Engineer: The target is the anti-sigma B factor antagonist from Sanguibacter: MGNAEVGAFALDDKNESRWILTGEIDISVHEKFREVWSVDRRSATPVDVDMSDVTFIDSSGLRILYDARRATPEDEVPTLTNVPERVRWIIDVTGLTEMFRLVPAAPES

The starting nanobody, numbered sequentially along its chain, is: DVQLQASGGGSVQAGGSLRLSCVASQNLDDFFVMGWYRQVPGSQRERVALIAYDYISYAGSVEGRFTISRDNAKNSIYLQMNNLKPEDSAVYYCRAFDSRFYWGQGTQVTVSS

In silico complex, binder last:
Amino acid sequence: MGNAEVGAFALDDKNESRWILTGEIDISVHEKFREVWSVDRRSATPVDVDMSDVTFIDSSGLRILYDARRATPEDEVPTLTNVPERVRWIIDVTGLTEMFRLVPAAPES
Amino acid sequence: DVQLQASGGGSVQAGGSLRLSCVASQNLDDFFVMGWYRQVPGSQRERVALIAYDYISYAGSVEGRFTISRDNAKNSIYLQMNNLKPEDSAVYYCRAFDSRFYWGQGTQVTVSS
Repeated sequence: MGNAEVGAFALDDKNESRWILTGEIDISVHEKFREVWSVDRRSATPVDVDMSDVTFIDSSGLRILYDARRATPEDEVPTLTNVPERVRWIIDVTGLTEMFRLVPAAPES
Repeated sequence: DVQLQASGGGSVQAGGSLRLSCVASQNLDDFFVMGWYRQVPGSQRERVALIAYDYISYAGSVEGRFTISRDNAKNSIYLQMNNLKPEDSAVYYCRAFDSRFYWGQGTQVTVSS
């Protein structure tokens, strides 16, 4: 009660290359992420990080995006879907726009 | 409270080399991204090089001549600048970002033709 935006990380049940972030993404979420996705684990296809329900993210949470890049095949970049304005702003002002492919939400949703 | 100390600037002739150092007051893994920027008077600071874990990016004007690196044991990033040109003359700043920006003091680089 009182905390409607509890942070979470989950793999899509049907596609473990799709990472789902929800709520406030901080160090506690990064620790949960590391329990699910080991540092040496790689994806066969580019990782897609779904951020449609993210309400807050700090530097510890942003590290998950680096892990998405590391898990993605060498010649590809990970996709960030439904990126919040704050995350887009961080990527733009830090100069990392080429590290990710930003994809808007599907229109039918 | 984050502090960044940049050093290594100086005067060199065109074609020369310099190595800049930036020491952070804490572990580099605490930052989302670090990098080097430069500024000539009257202009905005421009990005020179970025480093985020194993991701590295350079401005087109310095690619192939400058190399950014990090040494976690010394809490430091470096900028090796080779084949310097007069247009590289500027004040160079290191920057780190975790959830806010931190800037080091500038170090002057002057390249004579």

Analyst: Every structure and binding outcome here is a computed prediction, not a measurement.

Engineer: What does Asp29→Asn/Val33→Ile/Ser99→Tyr do to the nanobody?

Analyst: It is predicted to be damaging. In CDR1, Asp29's backbone hydrogen-bonded to target Arg63 and Val33 lay against target Thr94 and Leu96, while Ser99 in CDR3 only grazed target Arg86. The variant has no reliable placement, so the cause is unclear. The starting design remains the current lead.

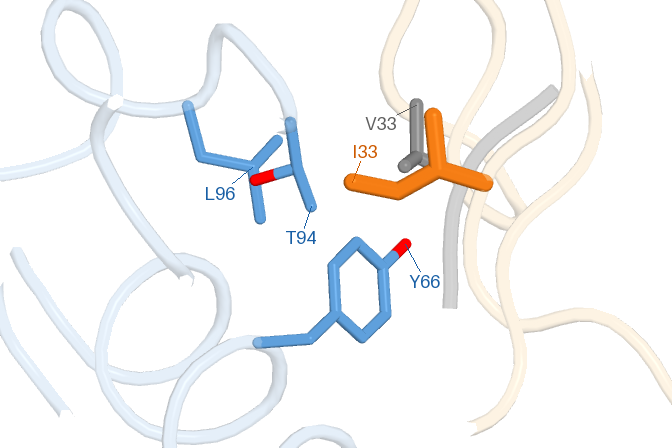
Val33→Ile near target Tyr66, Thr94 and Leu96, with the old side chain gray, the new one orange and target residues blue. Only one of the repeated predictions is pictured each time, with dashes for its possible hydrogen bonds; some don't hold up in repeat predictions, and the text doesn't count them.

Engineer: And Phe31→Tyr/Phe32→Glu/Phe97→Ile?

Analyst: A predicted loss, with no dependable pose. Phe31 had no steady contact, but Phe32 rested on target Leu62, Tyr66, Ile90 and Leu96, and Phe97 on target Ile90 and Thr94. A charge on that largely hydrophobic surface may be costly, though no substitution is isolated.

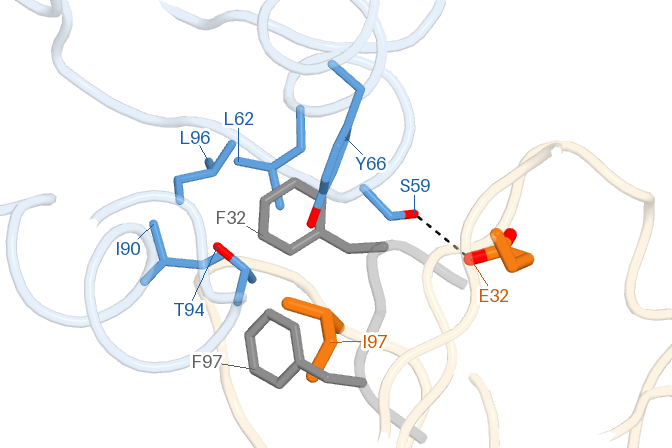
Phe97→Ile and Phe32→Glu near target Leu62, Tyr66, Ile90, Thr94 and Leu96.

Engineer: What about Tyr53→Lys/Phe97→Tyr/Ser99→Asn?

Analyst: That is predicted to be tolerated, with about equal binding, and the current lead stays. Lys53 in CDR2 keeps contact with target Tyr66 but loses target Arg63. Tyr97 retains the old ring's contacts, while Asn99 and its neighbor Asp98 gain hydrogen bonds to target Ser59. These changes may offset each other.

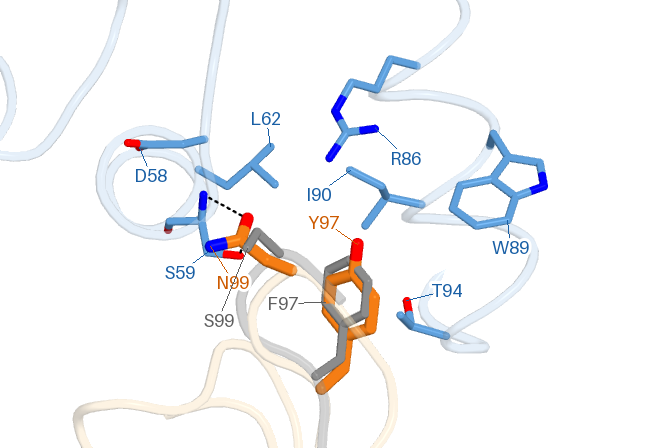
Phe97→Tyr and Ser99→Asn near target Ser59, Leu62, Arg86, Ile90 and Thr94.

Engineer: How does Leu50→Ile/Ala52→Ile/Ser99→Asn fare?

Analyst: It is predicted to bind far more tightly and becomes the current lead. In CDR2, Ile50 still lies against target Gly95. Ile52 extends beyond alanine's contact with target Tyr66 to target Leu96, which binder Val33 and Tyr55 relinquish. Asn99 and Asp98 again hydrogen-bond to target Ser59. Fuller hydrophobic packing and the polar bonds may both contribute.

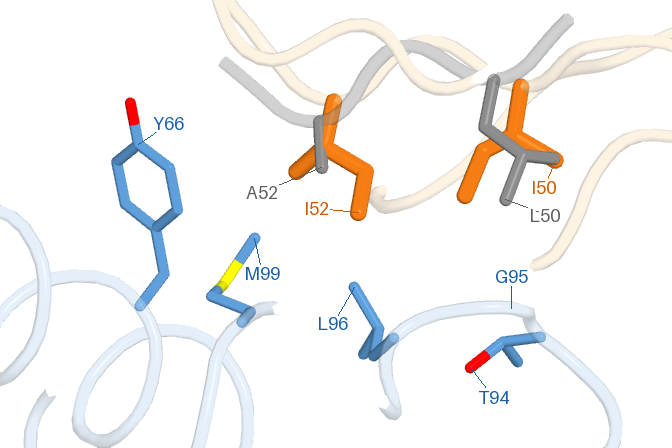
Ala52→Ile and Leu50→Ile near target Tyr66, Gly95 and Leu96.

Engineer: What happens with Phe32→Leu/Tyr53→Trp?

Analyst: A large predicted loss. Phe32 touched target Leu62, Arg63, Tyr66 and Leu96, while Tyr53 hydrogen-bonded to target Arg63 and leaned on Tyr66. Tryptophan is bulkier and lacks the hydroxyl, but without a trustworthy pose, neither substitution can be singled out.

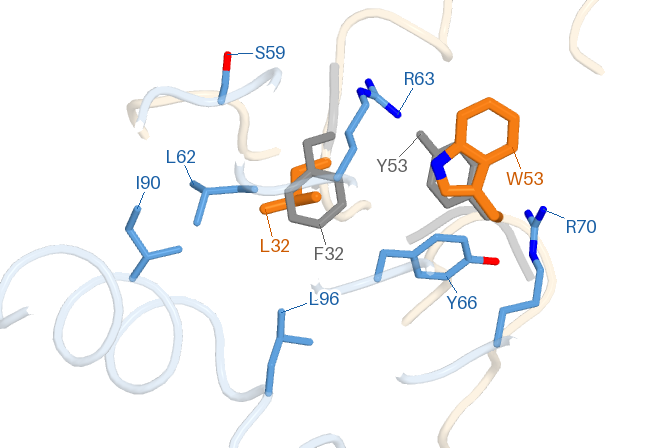
Phe32→Leu and Tyr53→Trp near target Leu62, Arg63, Tyr66 and Leu96.

Engineer: And Phe32→Ile/Asp98→Trp/Asn99→Ser?

Analyst: This is predicted to be strongly damaging. Ile32 gives up the ring's packing and only brushes target Ser59. Trp98 makes a backbone hydrogen bond with that serine but loses aspartate's salt bridge to target Arg63, and Ser99 drops asparagine's bonds to target Ser59. Any of these could matter.

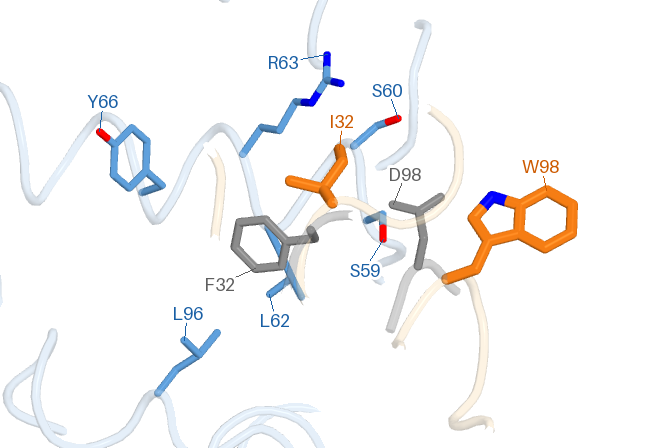
Phe32→Ile and Asp98→Trp near target Ser59, Leu62, Arg63 and Leu96.

Engineer: What does Ile52→Leu do?

Analyst: It is predicted to be advantageous and becomes the current lead. Leucine keeps target Tyr66 and Leu96 and also reaches target Met99, while binder Tyr55 regains Leu96. Although binder Phe32 loses target Tyr66, branching farther from the backbone seems to suit this hydrophobic patch.

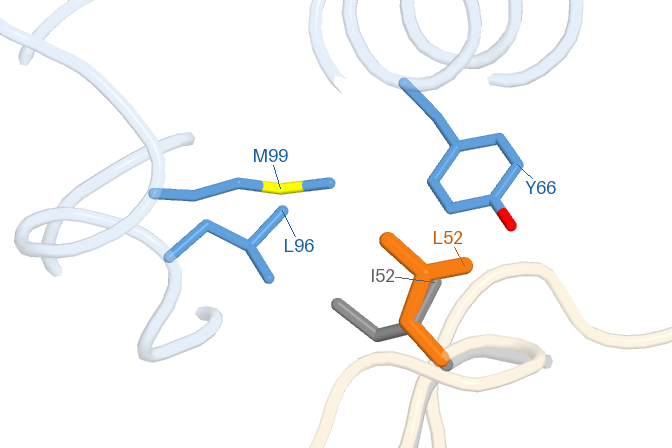
Ile52→Leu beside target Tyr66, Leu96 and Met99.

Engineer: What about Asp98→Arg?

Analyst: The variant is predicted to bind much more weakly. Its backbone hydrogen-bonds to target Ser59, but the salt bridge with target Arg63 goes, and binder Phe32 loses target Leu62, Arg63 and Leu96. Replacing an attracting charge with a repelling one probably unsettles the surrounding interface.

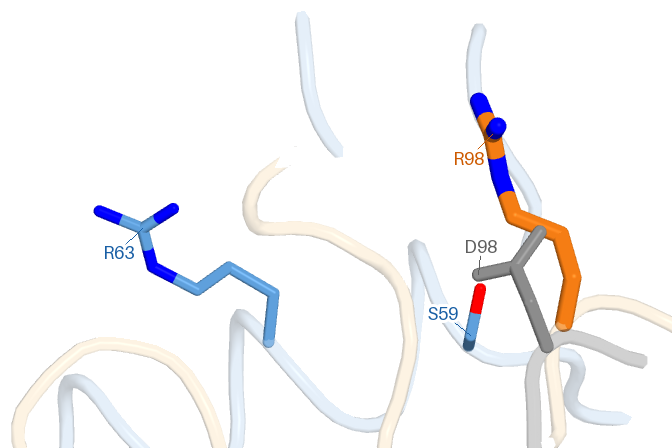
Asp98→Arg beside target Ser59 and Arg63.

Engineer: And Phe31→Ser?

Analyst: A large predicted loss. Phe31 only skimmed target Arg63, and serine adds a backbone hydrogen bond to target Ser59. Yet neighboring Phe32 loses target Leu62, Arg63 and Leu96. The ring at 31 may support CDR1's shape rather than grip the target.

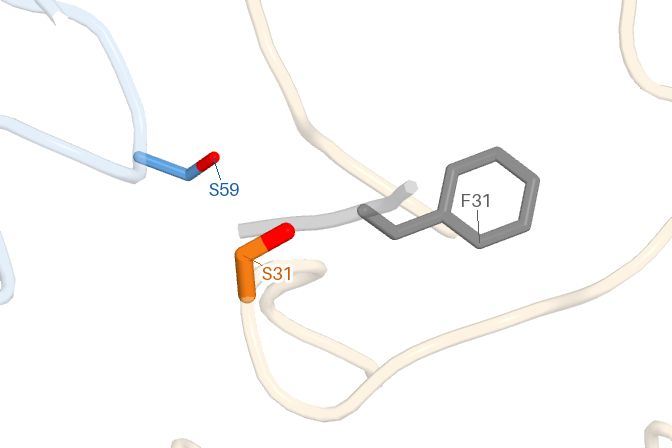
Phe31→Ser near target Ser59, with the old binder laid onto the new pose.

Engineer: How does Leu52→Ala/Tyr53→Phe compare?

Analyst: It is predicted to be very damaging. Alanine scarcely reaches target Tyr66 and Leu96 and loses target Met99. Phe53 lies against target Arg63 and Tyr66 but has no hydroxyl for the hydrogen bond to Arg63. Binder Asp98 also loses its salt bridge, so the cost may extend beyond CDR2.

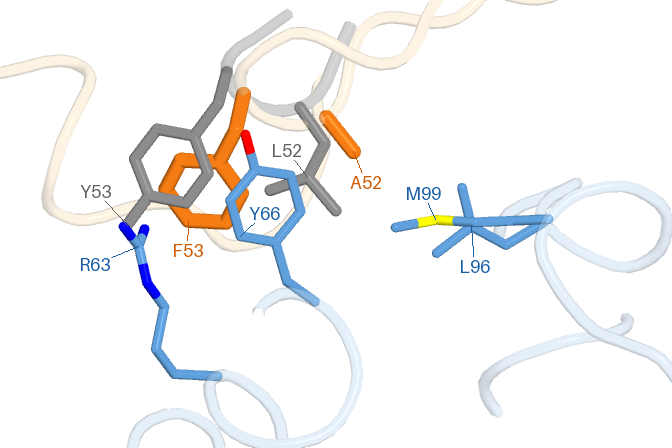
Leu52→Ala and Tyr53→Phe near target Arg63, Tyr66, Leu96 and Met99.

Engineer: What about Asp29→Ala/Phe32→Leu/Asn99→Glu?

Analyst: Binding is predicted to be much weaker. Position 29 stays marginal, and Leu32 keeps only target Leu62. Glu99 hydrogen-bonds to target Ser59 and adds a salt bridge to target Arg86, but binder Asp98 loses its own to target Arg63. The new charge pair apparently cannot compensate.

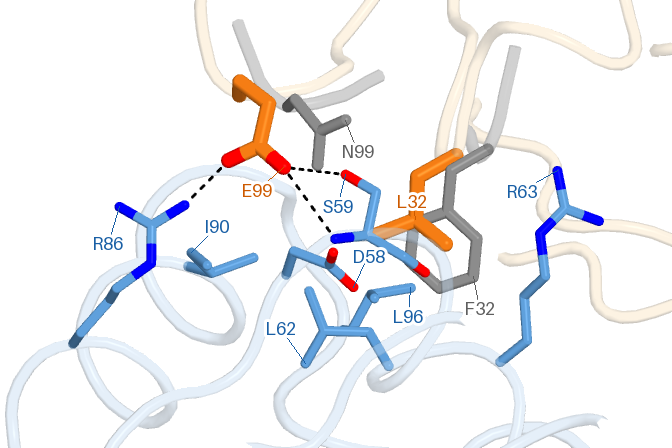
Asn99→Glu and Phe32→Leu near target Ser59, Leu62, Arg63 and Arg86.

Engineer: And Phe32→Asp/Ser57→Tyr/Phe101→Tyr?

Analyst: A large predicted loss, with no credible placement. Ser57 was peripheral, near target Gly95 and Glu98, while Phe101 in CDR3 covered target Val93 and Thr94. Aspartate at 32 may suit the nearby target leucines poorly, but no contacts are available to check that.

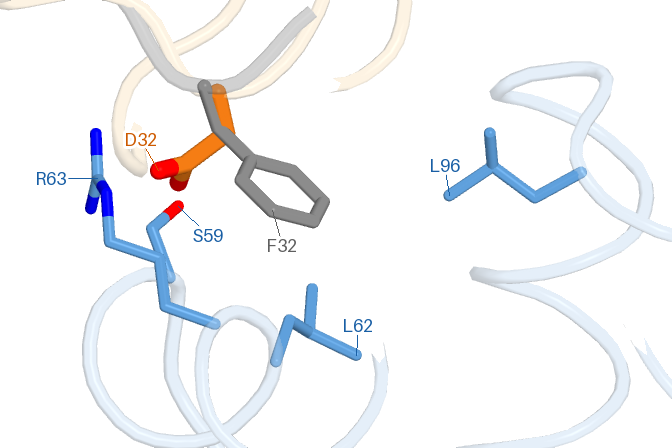
Phe32→Asp near target Leu62, Arg63 and Leu96, with the variant laid onto the earlier design's pose.

Engineer: What follows from Tyr53→Gly/Tyr55→Ile/Phe101→His?

Analyst: It is predicted to be severely damaging, and the pose is uncertain. Tyr53 engaged target Arg63 and Tyr66, Tyr55 lay on target Leu96 and Met99 and hydrogen-bonded to Met99's backbone, and Phe101 met target Val93 and Thr94. Removing both tyrosines plausibly hurts, though histidine may contribute.

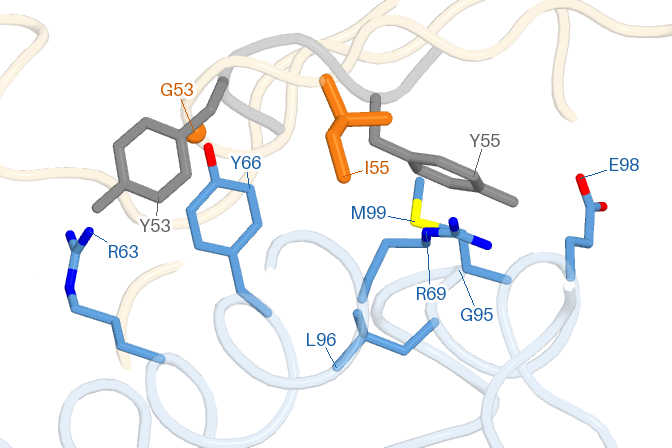
Tyr55→Ile and Tyr53→Gly near target Arg63, Tyr66, Leu96 and Met99.

Engineer: What does Phe101→Pro do?

Analyst: It is predicted to bind more weakly. Proline leaves target Val93 and Thr94 and just grazes target Trp89. Binder Phe97 picks up target Trp89 and Val93, but Asp98 loses its salt bridge and Asn99 some bonding to target Ser59. Proline's constrained backbone may reshape CDR3.

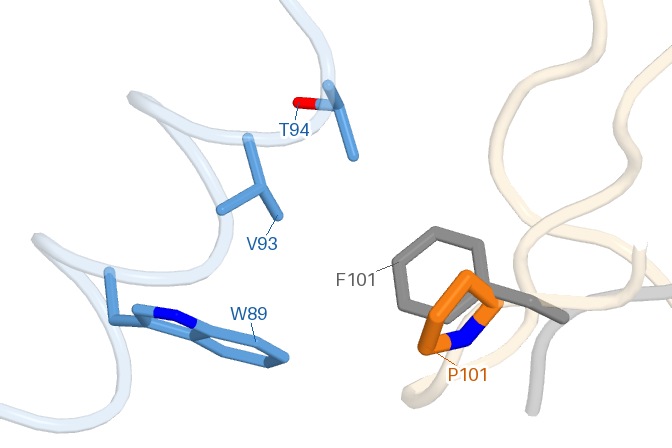
Phe101→Pro near target Trp89, Val93 and Thr94.

Engineer: How about Phe32→Thr/Phe97→Tyr?

Analyst: A predicted gain, making this the current lead. Thr32 trades the ring's packing for a hydrogen bond to target Arg63. Tyr97 keeps target Thr94 and swaps target Ile90 for Leu62, while binder Val33 moves from target Thr94 to Leu96. These neighbors may cover the leucines that Phe32 vacates, so position 32 need not be aromatic. Neither substitution can take sole credit.

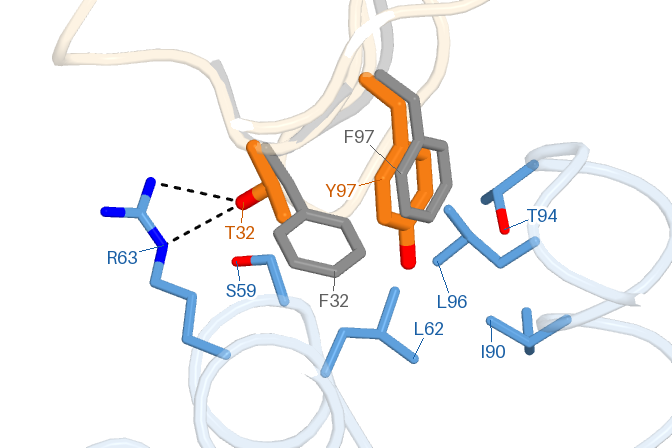
Phe97→Tyr and Phe32→Thr near target Leu62, Arg63, Thr94 and Leu96.

Engineer: And Arg95→Asn/Phe101→Asn?

Analyst: That is predicted to be highly damaging. Binder Arg95 hydrogen-bonded to the backbone of target Val93 and Thr94, which the shorter asparagine apparently cannot reach. Asn101 hardly meets target Val93, giving up the ring's cover. A new salt bridge from binder Arg47 to target Glu98 does not make up the difference.

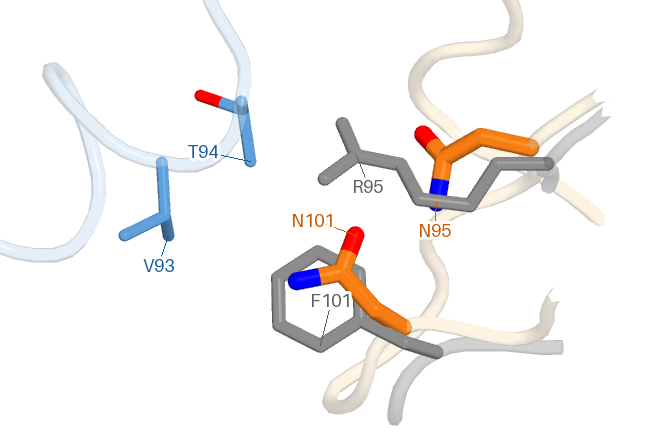
Phe101→Asn and Arg95→Asn beside target Val93 and Thr94.

Engineer: What about Asp30→Glu/Leu52→Tyr/Tyr97→Arg?

Analyst: A large predicted loss, and the nanobody shifts position. Glu30 loses a faint contact with target Arg63, Tyr52 has no steady partner, and Arg97 leaves target Leu62 and Thr94 for target Glu98. Binder Thr32 and Asp98 both lose target Arg63. Bulk at 52 or charge at 97 could be responsible.

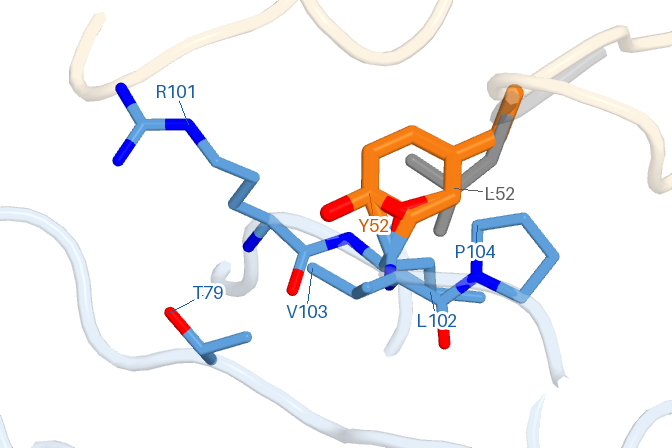
Leu52→Tyr near target Thr79, Arg101, Leu102, Val103 and Pro104, with the old binder laid onto the new pose.

Engineer: And Leu52→Ser?

Analyst: It is predicted to bind far more weakly. Serine only brushes target Tyr66 and Leu96, where leucine sat firmly, and binder Thr32 and Asp98 lose their bonds to target Arg63. A small polar side chain probably leaves this patch underfilled and loosens neighboring contacts.

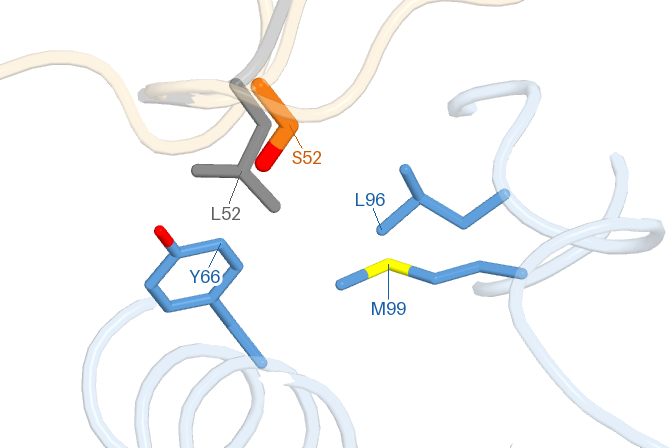
Leu52→Ser beside target Tyr66, Leu96 and Met99.

Engineer: Which design comes out best overall?

Analyst: The one carrying Phe32→Thr/Leu50→Ile/Ala52→Leu/Phe97→Tyr/Ser99→Asn. It has a confidently modelled interface and is predicted to bind far more tightly than the start.

Its sequence is: DVQLQASGGGSVQAGGSLRLSCVASQNLDDFTVMGWYRQVPGSQRERVAIILYDYISYAGSVEGRFTISRDNAKNSIYLQMNNLKPEDSAVYYCRAYDNRFYWGQGTQVTVSS

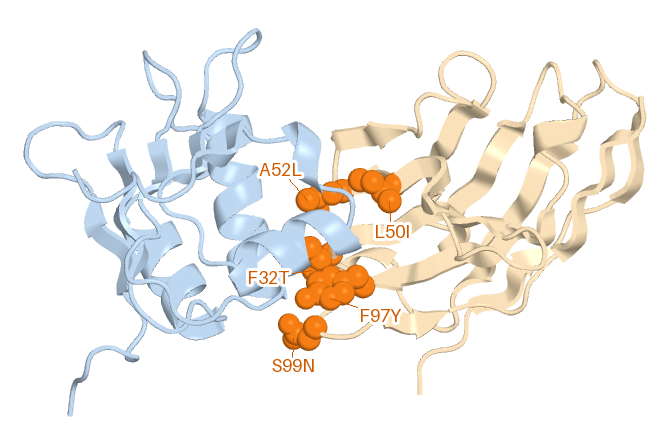
The whole final complex, with the target pale blue, the binder pale orange and side chains that differ from the start as orange spheres.

Engineer: What does this target want from a binder?

Analyst: The predictions favor hydrophobic cover on its helices, flanked by polar bonds. Binder position 52 does best with leucine against target Tyr66 and Leu96, supported by Val33, Ile50 and Tyr55. Aromatic rings suit 97, over target Leu62 and Thr94, and 101, over target Val93 and Thr94, where binder Arg95 bonds to the backbone. Target Arg63 pairs with an acid at binder 98 and hydrogen-bonds with Tyr53 and Thr32, the latter favored alongside Tyr97. Target Ser59 bonds with binder Asp98 and Asn99.

Single substitutions argue against serine at binder 31 or 52, arginine at 98 and proline at 101. Combined variants suggest, less certainly, avoiding acids, leucine or isoleucine at 32, alanine or tyrosine at 52, and stripping away the CDR2 tyrosines or Arg95.